Engineer: The target is a type II toxin-antitoxin system VapC family toxin from Cyanophyceae.

Target sequence: MIYVDTSFLAPLYIEETTSLQVEAYLRSQPPRQISISEWTQVEFASLVSRRVRMGELESEQVLTIFHTFEADCTNIYTVLNVSSLDFQLATSLLRQDKTTLRAGDALHLAIAQNHQVQEFLTLDKALANTAQTFGLAVSNGGIDL

Starting minibinder: MKTKEEKRKERLLEIYKEFREEGGSSPNDFYKYAKEKAKEEGLDIEWYDFMEVLMFVRYVLPR

Backbone model:
């Protein structure tokens, strides 16, 4: 099981320079091999909402993005539940002497670690470095930035 | 004989292929691209038409 954070997933739905590479990576994986979590769903909604506030998306574009993302959650991704153990581990990670880790990122790491994922994928270099420190197998899926 | 709806869906599928050939990938950008092409051709399409084609190409056609 390969866990992807929101930074890796977002280019699939909102065009970025990495969108074609991210699509190719995800299409190369068997169904349910790619996992996200209920936290990913919250972060994705937040990301789209911010784009709307910045005037970058019209209402029909937002409908298209969310409908497609929700369909992928049903048909393609394994969506991991978030439990009290995930929040407890995320709290513990944040209390360690790593003051640059953000709360949302800590929850991703905790979910991935508690589910014993085989790989953690992110396009965020700082998060990748922190994930390696906690013993996760980390990559960017071969995506050139 | 194909209905107006069937002809509209076929044209949208062709537009999707054109979009992909030009390097487009995201659902958001397909919506924008298809909306502009439909306007140029006088094709009367709605958001639901785009979504039906998008879901078809994502989940029905082979990966």
């Amino acid at each position: 099981m390969i866990y992807v954070d929101t930074s890796f997933l977002a280019p699939l739905y909102i065009e970025e320079t990495t969108s074609l590479q991210v699509e190719a990576y995800l299409r190369s994986q068997p169904p349910r091999q790619i996992s996200i979590s209920e936290w990913t769903q919250v972060e994705f909604a937040s990301l789209v909402s911010r784009r709307v506030r910045m005037g970058e998306l019209e209402s029909e574009q937002v409908l298209t993005i969310f409908h497609t993302f929700e369909a992928d959650c049903t048909n393609i991704y394994t969506v991991l539940n978030v439990s009290s153990l995930d929040f407890q581990l995320a709290t513990s990670l944040l209390r360690q002497d790593k003051t640059t880790l953000r709360a949302g990122d800590a929850l991703h790491l905790a979910i991935a670690q508690n589910h014993q994922v085989q790989e953690f994928l992110t396009l965020d270099k700082a998060l990748a470095n922190t994930a390696q420190t906690f013993g996760l197998a980390v990559s960017n899926g071969g995506i050139d930035l | 004989m194909k209905t107006k709806e069937e002809k509209r869906k076929e044209r949208l599928l062709e537009i999707y292929k054109e979009f992909r050939e030009e390097g487009g990938s995201s659902p958001n950008d397909f919506y924008k691209y298809a909306k502009e092409k439909a306007k140029e051709e006088g094709l009367d399409i709605e958001w639901y038409d785009f979504m039906e084609v998008l879901m078809f190409v994502r989940y029905v056609l082979p990966r």

Analyst: All structures and binding outcomes here come from computed models of the complex, not from measurements.

Engineer: Is binding gained or reduced with Ser26→Asp + Glu41→Leu in the binder?

Analyst: Reduced, in the prediction. Loop residue Ser26 hydrogen-bonds to the target's Glu15, which an aspartate may repel, while Glu41 has no steady contact. The variant has no reliable placement, and neither swap is isolated.

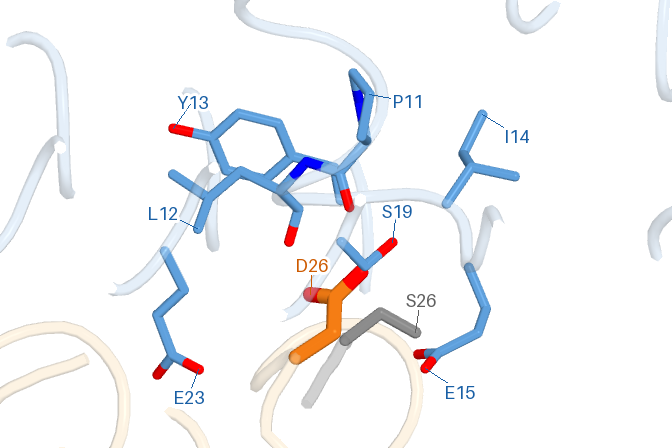
Ser26→Asp overlaid on the earlier pose near target Glu15, with the old side chain gray, the new one orange and target residues blue. The close-ups each come from a single predicted structure, whose polar contacts are dashed; the discussion ignores those that don't recur across predictions.

Engineer: Would Ser25→Val + Pro27→Gln bind more weakly than the starting baseline, or more strongly?

Analyst: More weakly, the models suggest, with no dependable docking. Valine cannot make Ser25's hydrogen bond to target Glu15, and glutamine may fit poorly where Pro27 rests against target Tyr13 and Thr68.

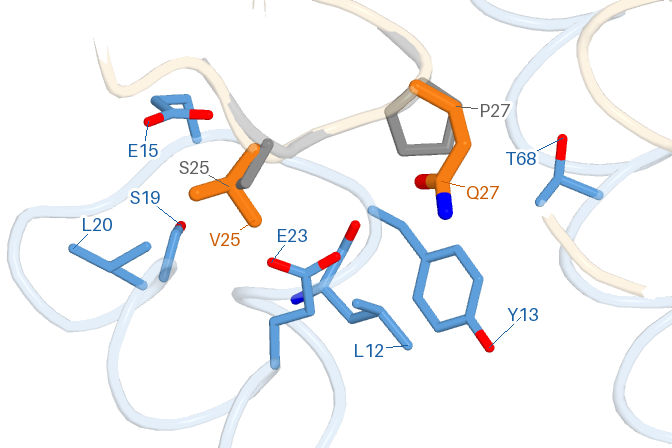
Ser25→Val + Pro27→Gln with target Tyr13, Glu15, Leu20 and Thr68.

Engineer: Does Leu54→Pro + Arg63→Met retain, exceed or fall short of the baseline's binding?

Analyst: It is predicted to fall short, and its position is uncertain. Leu54 only grazes target Thr64 and Thr68, but proline could distort the binder's third helix. That may outweigh removing Arg63's positive charge from beside target Arg27.

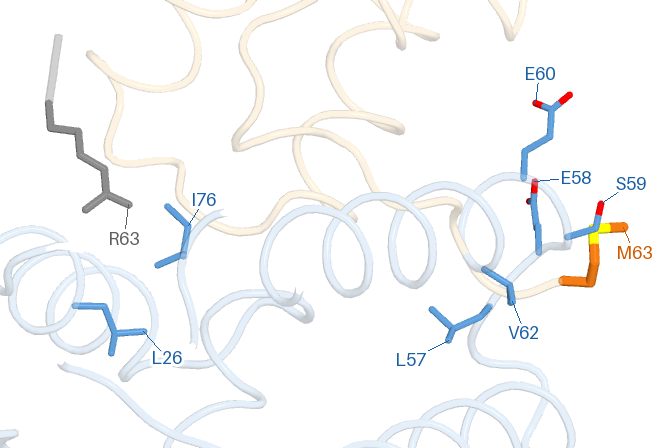
Arg63→Met overlaid on the earlier pose, with target residues including Leu26 and Ile76.

Engineer: Does Ser26→Thr + Asn28→Asp strengthen binding?

Analyst: Yes, predicted binding strengthens, and this design becomes the baseline. Thr26 still lies along target Tyr13 and Ile14 and hydrogen-bonds to Glu15. In helix two, position 28 trades a hydrogen bond with target Gln61 for one to Glu15's backbone, and now touches Ile14. Binder Arg63 also gains a bond to target Arg27's backbone. Either swap could be responsible.

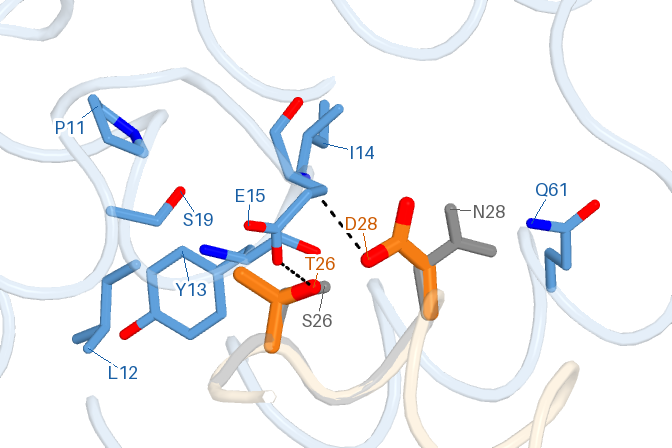
Ser26→Thr + Asn28→Asp with target Tyr13, Ile14, Glu15 and Gln61.

Engineer: Which better describes Met51→Tyr + Tyr59→Ile, a stronger binder or a weaker one?

Analyst: A far weaker one, by prediction, with no convincing complex. Tyrosine may crowd Met51's place against target Thr64 and His67. Isoleucine lacks the hydroxyl and ring of Tyr59, which hydrogen-bonds to target Asp72 and lies against Ala71, Asn75 and Ile76.

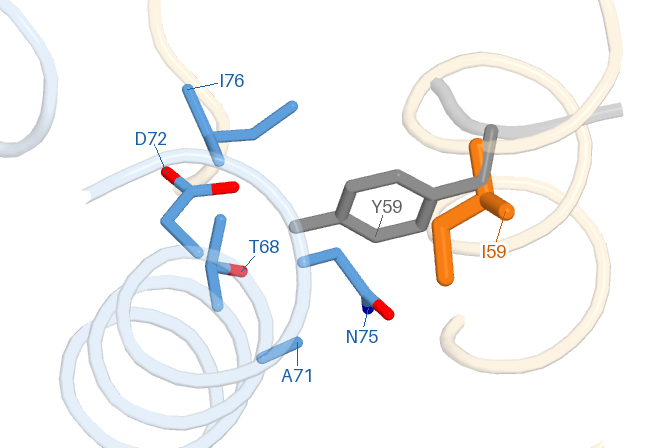
Tyr59→Ile overlaid on the earlier pose near target Ala71, Asp72, Asn75 and Ile76.

Engineer: Is binding gained or reduced with Thr26→Met + Arg63→Gln?

Analyst: Modelled binding is reduced, and the new contacts are uncertain. Methionine is longer than Thr26 and offers target Glu15 no hydroxyl. Replacing Arg63 may also cost its bond to the target backbone.

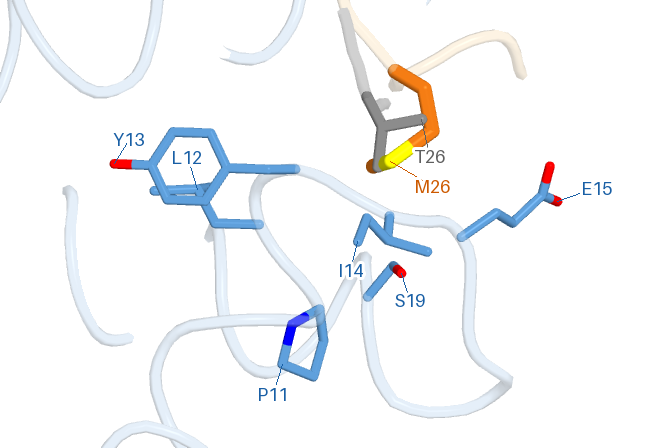
Thr26→Met with target Tyr13, Ile14 and Glu15.

Engineer: Would Met55→Ala + Arg58→Met bind more weakly or more strongly?

Analyst: Much more weakly, according to the models, which find no settled arrangement. Alanine probably cannot fill Met55's space against target His67 and Thr68, and methionine cannot form Arg58's salt bridge with target Asp72. Both losses could matter.

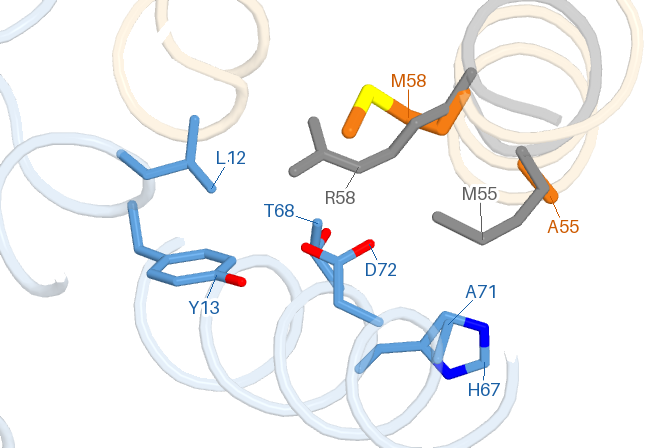
Met55→Ala + Arg58→Met overlaid on the earlier pose near target His67, Thr68 and Asp72.

Engineer: Does Asp29→Ser retain, exceed or fall short of the baseline's binding?

Analyst: It is predicted to exceed it by a wide margin, and is carried forward. Asp29, in helix two, holds a negative charge close to the target's negative Glu15. Serine hydrogen-bonds to that glutamate instead, apparently turning repulsion into attraction. Binder Asp28 also gains a backbone hydrogen bond to target Gln61, and binder Tyr59 bonds to target Ala71's backbone.

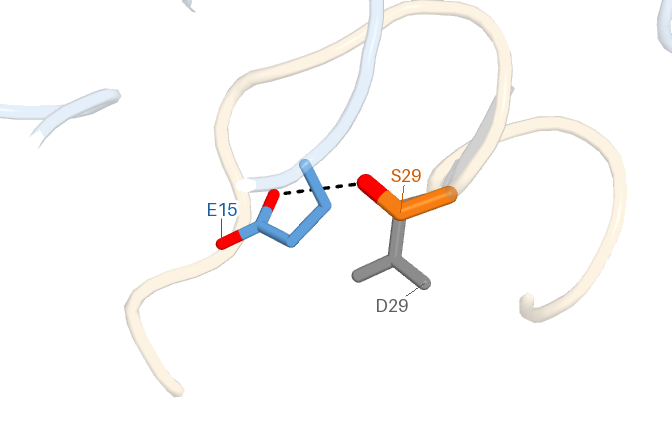
Asp29→Ser with target Glu15.

Engineer: Does Trp47→Val + Phe50→Ile strengthen binding?

Analyst: Yes, computed binding improves, making this the baseline. In helix three, Trp47 touches target Glu60, Leu63, Thr64 and His67, whereas valine reaches only Glu60. Ile50 brushes target Thr64, where Phe50 has no steady contact. Those changes alone don't explain the gain.

Elsewhere, binder Asp28 gains a backbone-to-backbone hydrogen bond with target Tyr13 and packing against Gln61, and binder Tyr31 bonds to target Glu58. However, binder Thr26 loses a bond to target Glu15's backbone, and binder Lys35 loses a salt bridge to target Glu58. Smaller side chains may let the binder seat differently.

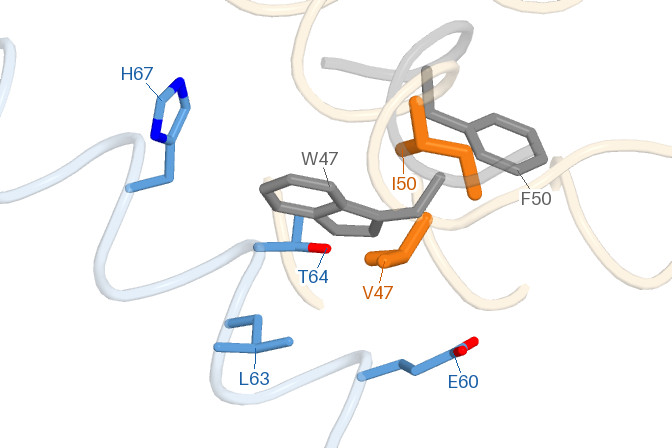
Trp47→Val + Phe50→Ile with target Glu60, Leu63, Thr64 and His67.

Engineer: Is Ser25→Ile + Lys32→His better described as a stronger binder or a weaker one?

Analyst: A weaker one, as modelled. Position 25 extends its contact from target Leu20 to Ser19 and Glu23, but histidine loses Lys32's contact with target Gln61. The added loop packing may not make up for that.

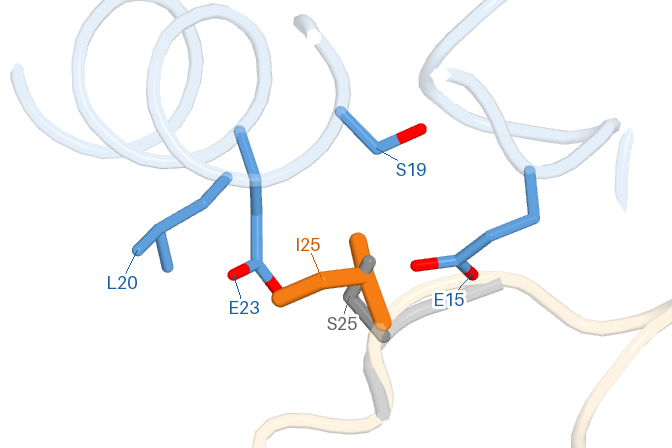
Ser25→Ile with target Ser19, Leu20 and Glu23.

Engineer: Is binding gained or reduced with Asp28→Trp + Lys32→Thr?

Analyst: Predicted binding is reduced. Tryptophan reaches target Arg51 and Leu57 but gives up aspartate's hydrogen bond to Glu15's backbone, which may be worth more than the added bulk. Position 32 also switches from packing against target Gln61 to hydrogen-bonding with it, so the cause remains open.

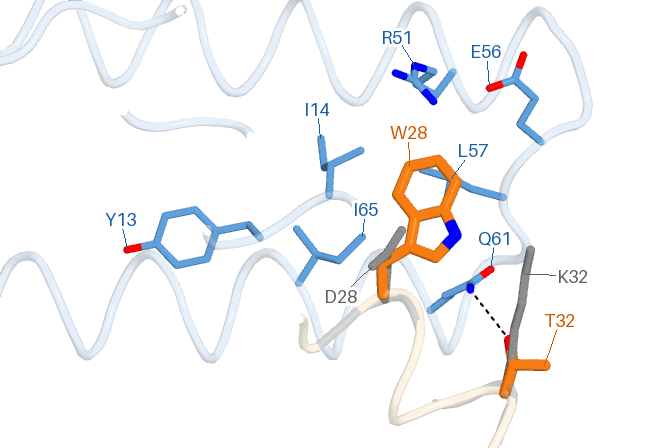
Asp28→Trp + Lys32→Thr with target Ile14, Arg51, Leu57 and Gln61.

Engineer: Does Leu54→Pro alone retain, exceed or fall short of the baseline's binding?

Analyst: It falls far short in the prediction. Only a light touch on target Thr64 and Thr68 disappears locally, but binder Asp28 and Tyr31 lose their respective bonds to target Tyr13 and Glu58. Proline lacks the backbone hydrogen a helix needs, so it plausibly distorts helix three and shifts the wider interface.

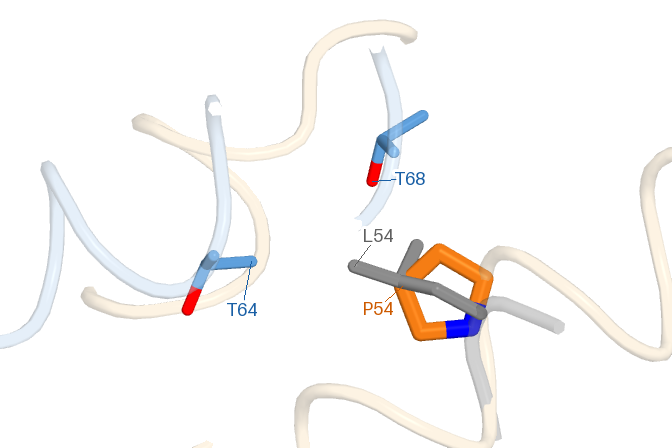
Leu54→Pro with target Thr64 and Thr68.

Engineer: Does Thr26→Asp + Ser29→Asp strengthen binding?

Analyst: No, expected binding gets much weaker, and no trustworthy complex emerges. Both swaps replace a neutral hydrogen-bond partner of target Glu15 with a negative charge, so repulsion is the likely cause.

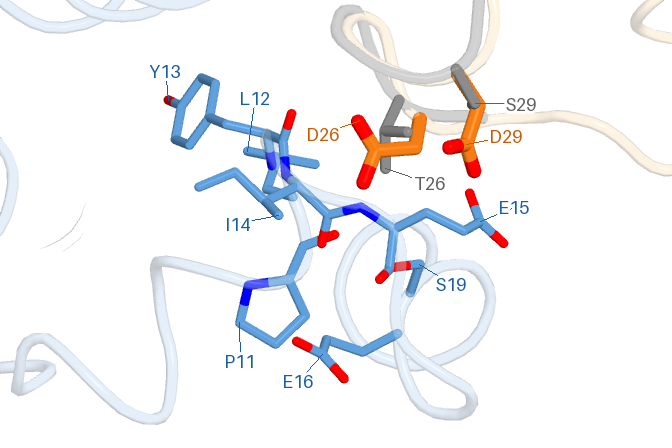
Thr26→Asp + Ser29→Asp overlaid on the earlier pose near target Ile14, Glu15 and Glu16.

Engineer: Which better describes Gly23→Tyr + Lys32→Ile, stronger or weaker?

Analyst: Far weaker, by prediction, with the docking unresolved. Gly23 sits in the loop, just grazing target Leu20, and tyrosine could crowd or stiffen that turn. Isoleucine may also disturb Lys32's contact with target Gln61.

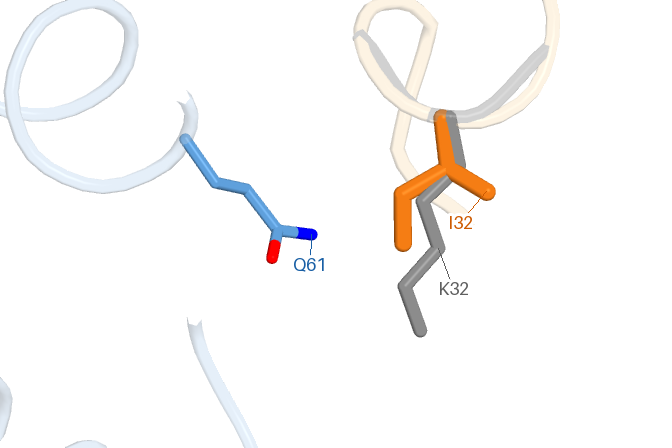
Lys32→Ile overlaid on the earlier pose near target Gln61.

Engineer: Is binding gained or reduced with Ser25→Asn + Lys32→Asn?

Analyst: Neither; predicted binding is about the same, and the baseline stays. Asn25 keeps serine's contact with target Leu20 and adds hydrogen bonds to Glu23 and Ser19's backbone. Asn32 bonds to target Gln61 where lysine leans on it. These bonds may only repay the cost of displacing water.

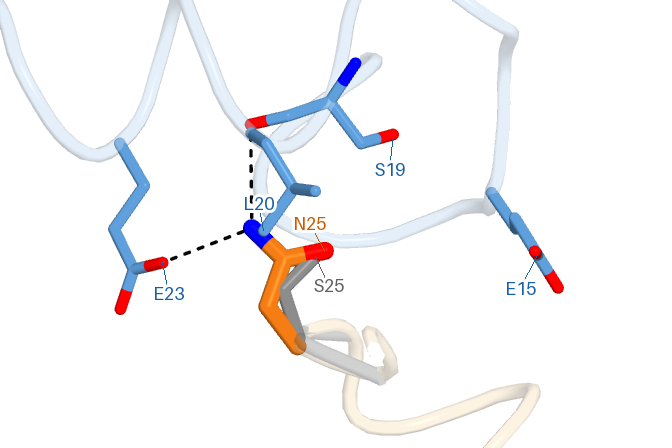
Ser25→Asn with target Ser19, Leu20 and Glu23.

Engineer: Would Arg58→Pro bind more weakly or more strongly?

Analyst: Far more weakly, the models indicate. Proline removes a like charge near target Arg27, but also the salt bridge to Asp72 and the packing on Thr68. Farther away, binder Asp28 loses its bond to target Tyr13, and binder Lys35 its salt bridge to target Glu60, so helix distortion may contribute too.

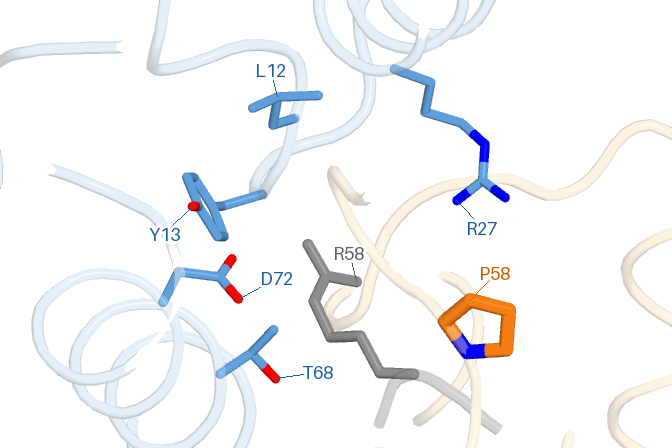
Arg58→Pro with target Arg27, Thr68 and Asp72.

Engineer: Which design is best overall?

Analyst: The one carrying Ser26→Thr + Asn28→Asp + Asp29→Ser + Trp47→Val + Phe50→Ile. It is predicted to bind far better than the start, with a confidently modelled interface.

Its sequence: MKTKEEKRKERLLEIYKEFREEGGSTPDSFYKYAKEKAKEEGLDIEVYDIMEVLMFVRYVLPR

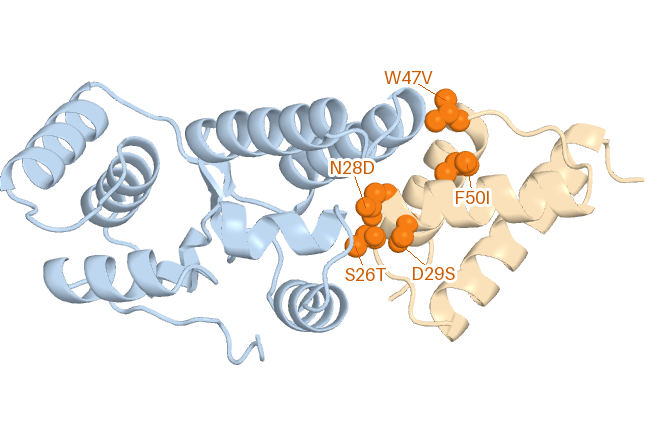
The whole final complex, with the target pale blue, the binder pale orange and side chains that differ from the start as orange spheres.

Engineer: What does this target want from a binder?

Analyst: The predictions favor small, neutral hydrogen-bond donors around target Glu15: threonine at binder position 26 and, most clearly, serine at 29. Aspartate suits position 28, where it bonds to the target backbone despite the nearby like charge. Binder Pro27 rests on target Tyr13 and Thr68, while binder Arg20, Tyr31 and Lys35 engage target Glu23, Glu58 and Glu60.

Along helix three, the favored design sets Met51 and Met55 against the target's Thr64, His67 and Thr68 patch, with binder Arg58 and Tyr59 offering a positive charge and a hydroxyl to target Asp72. Smaller hydrophobic residues at 47 and 50 are favored as a pair.

The predictions argue against aspartate at 29 and proline at 54 or 58. Aspartate at 26 and extra bulk at 23, 26, 28 or 51 also look unfavorable, though that evidence comes only from paired swaps.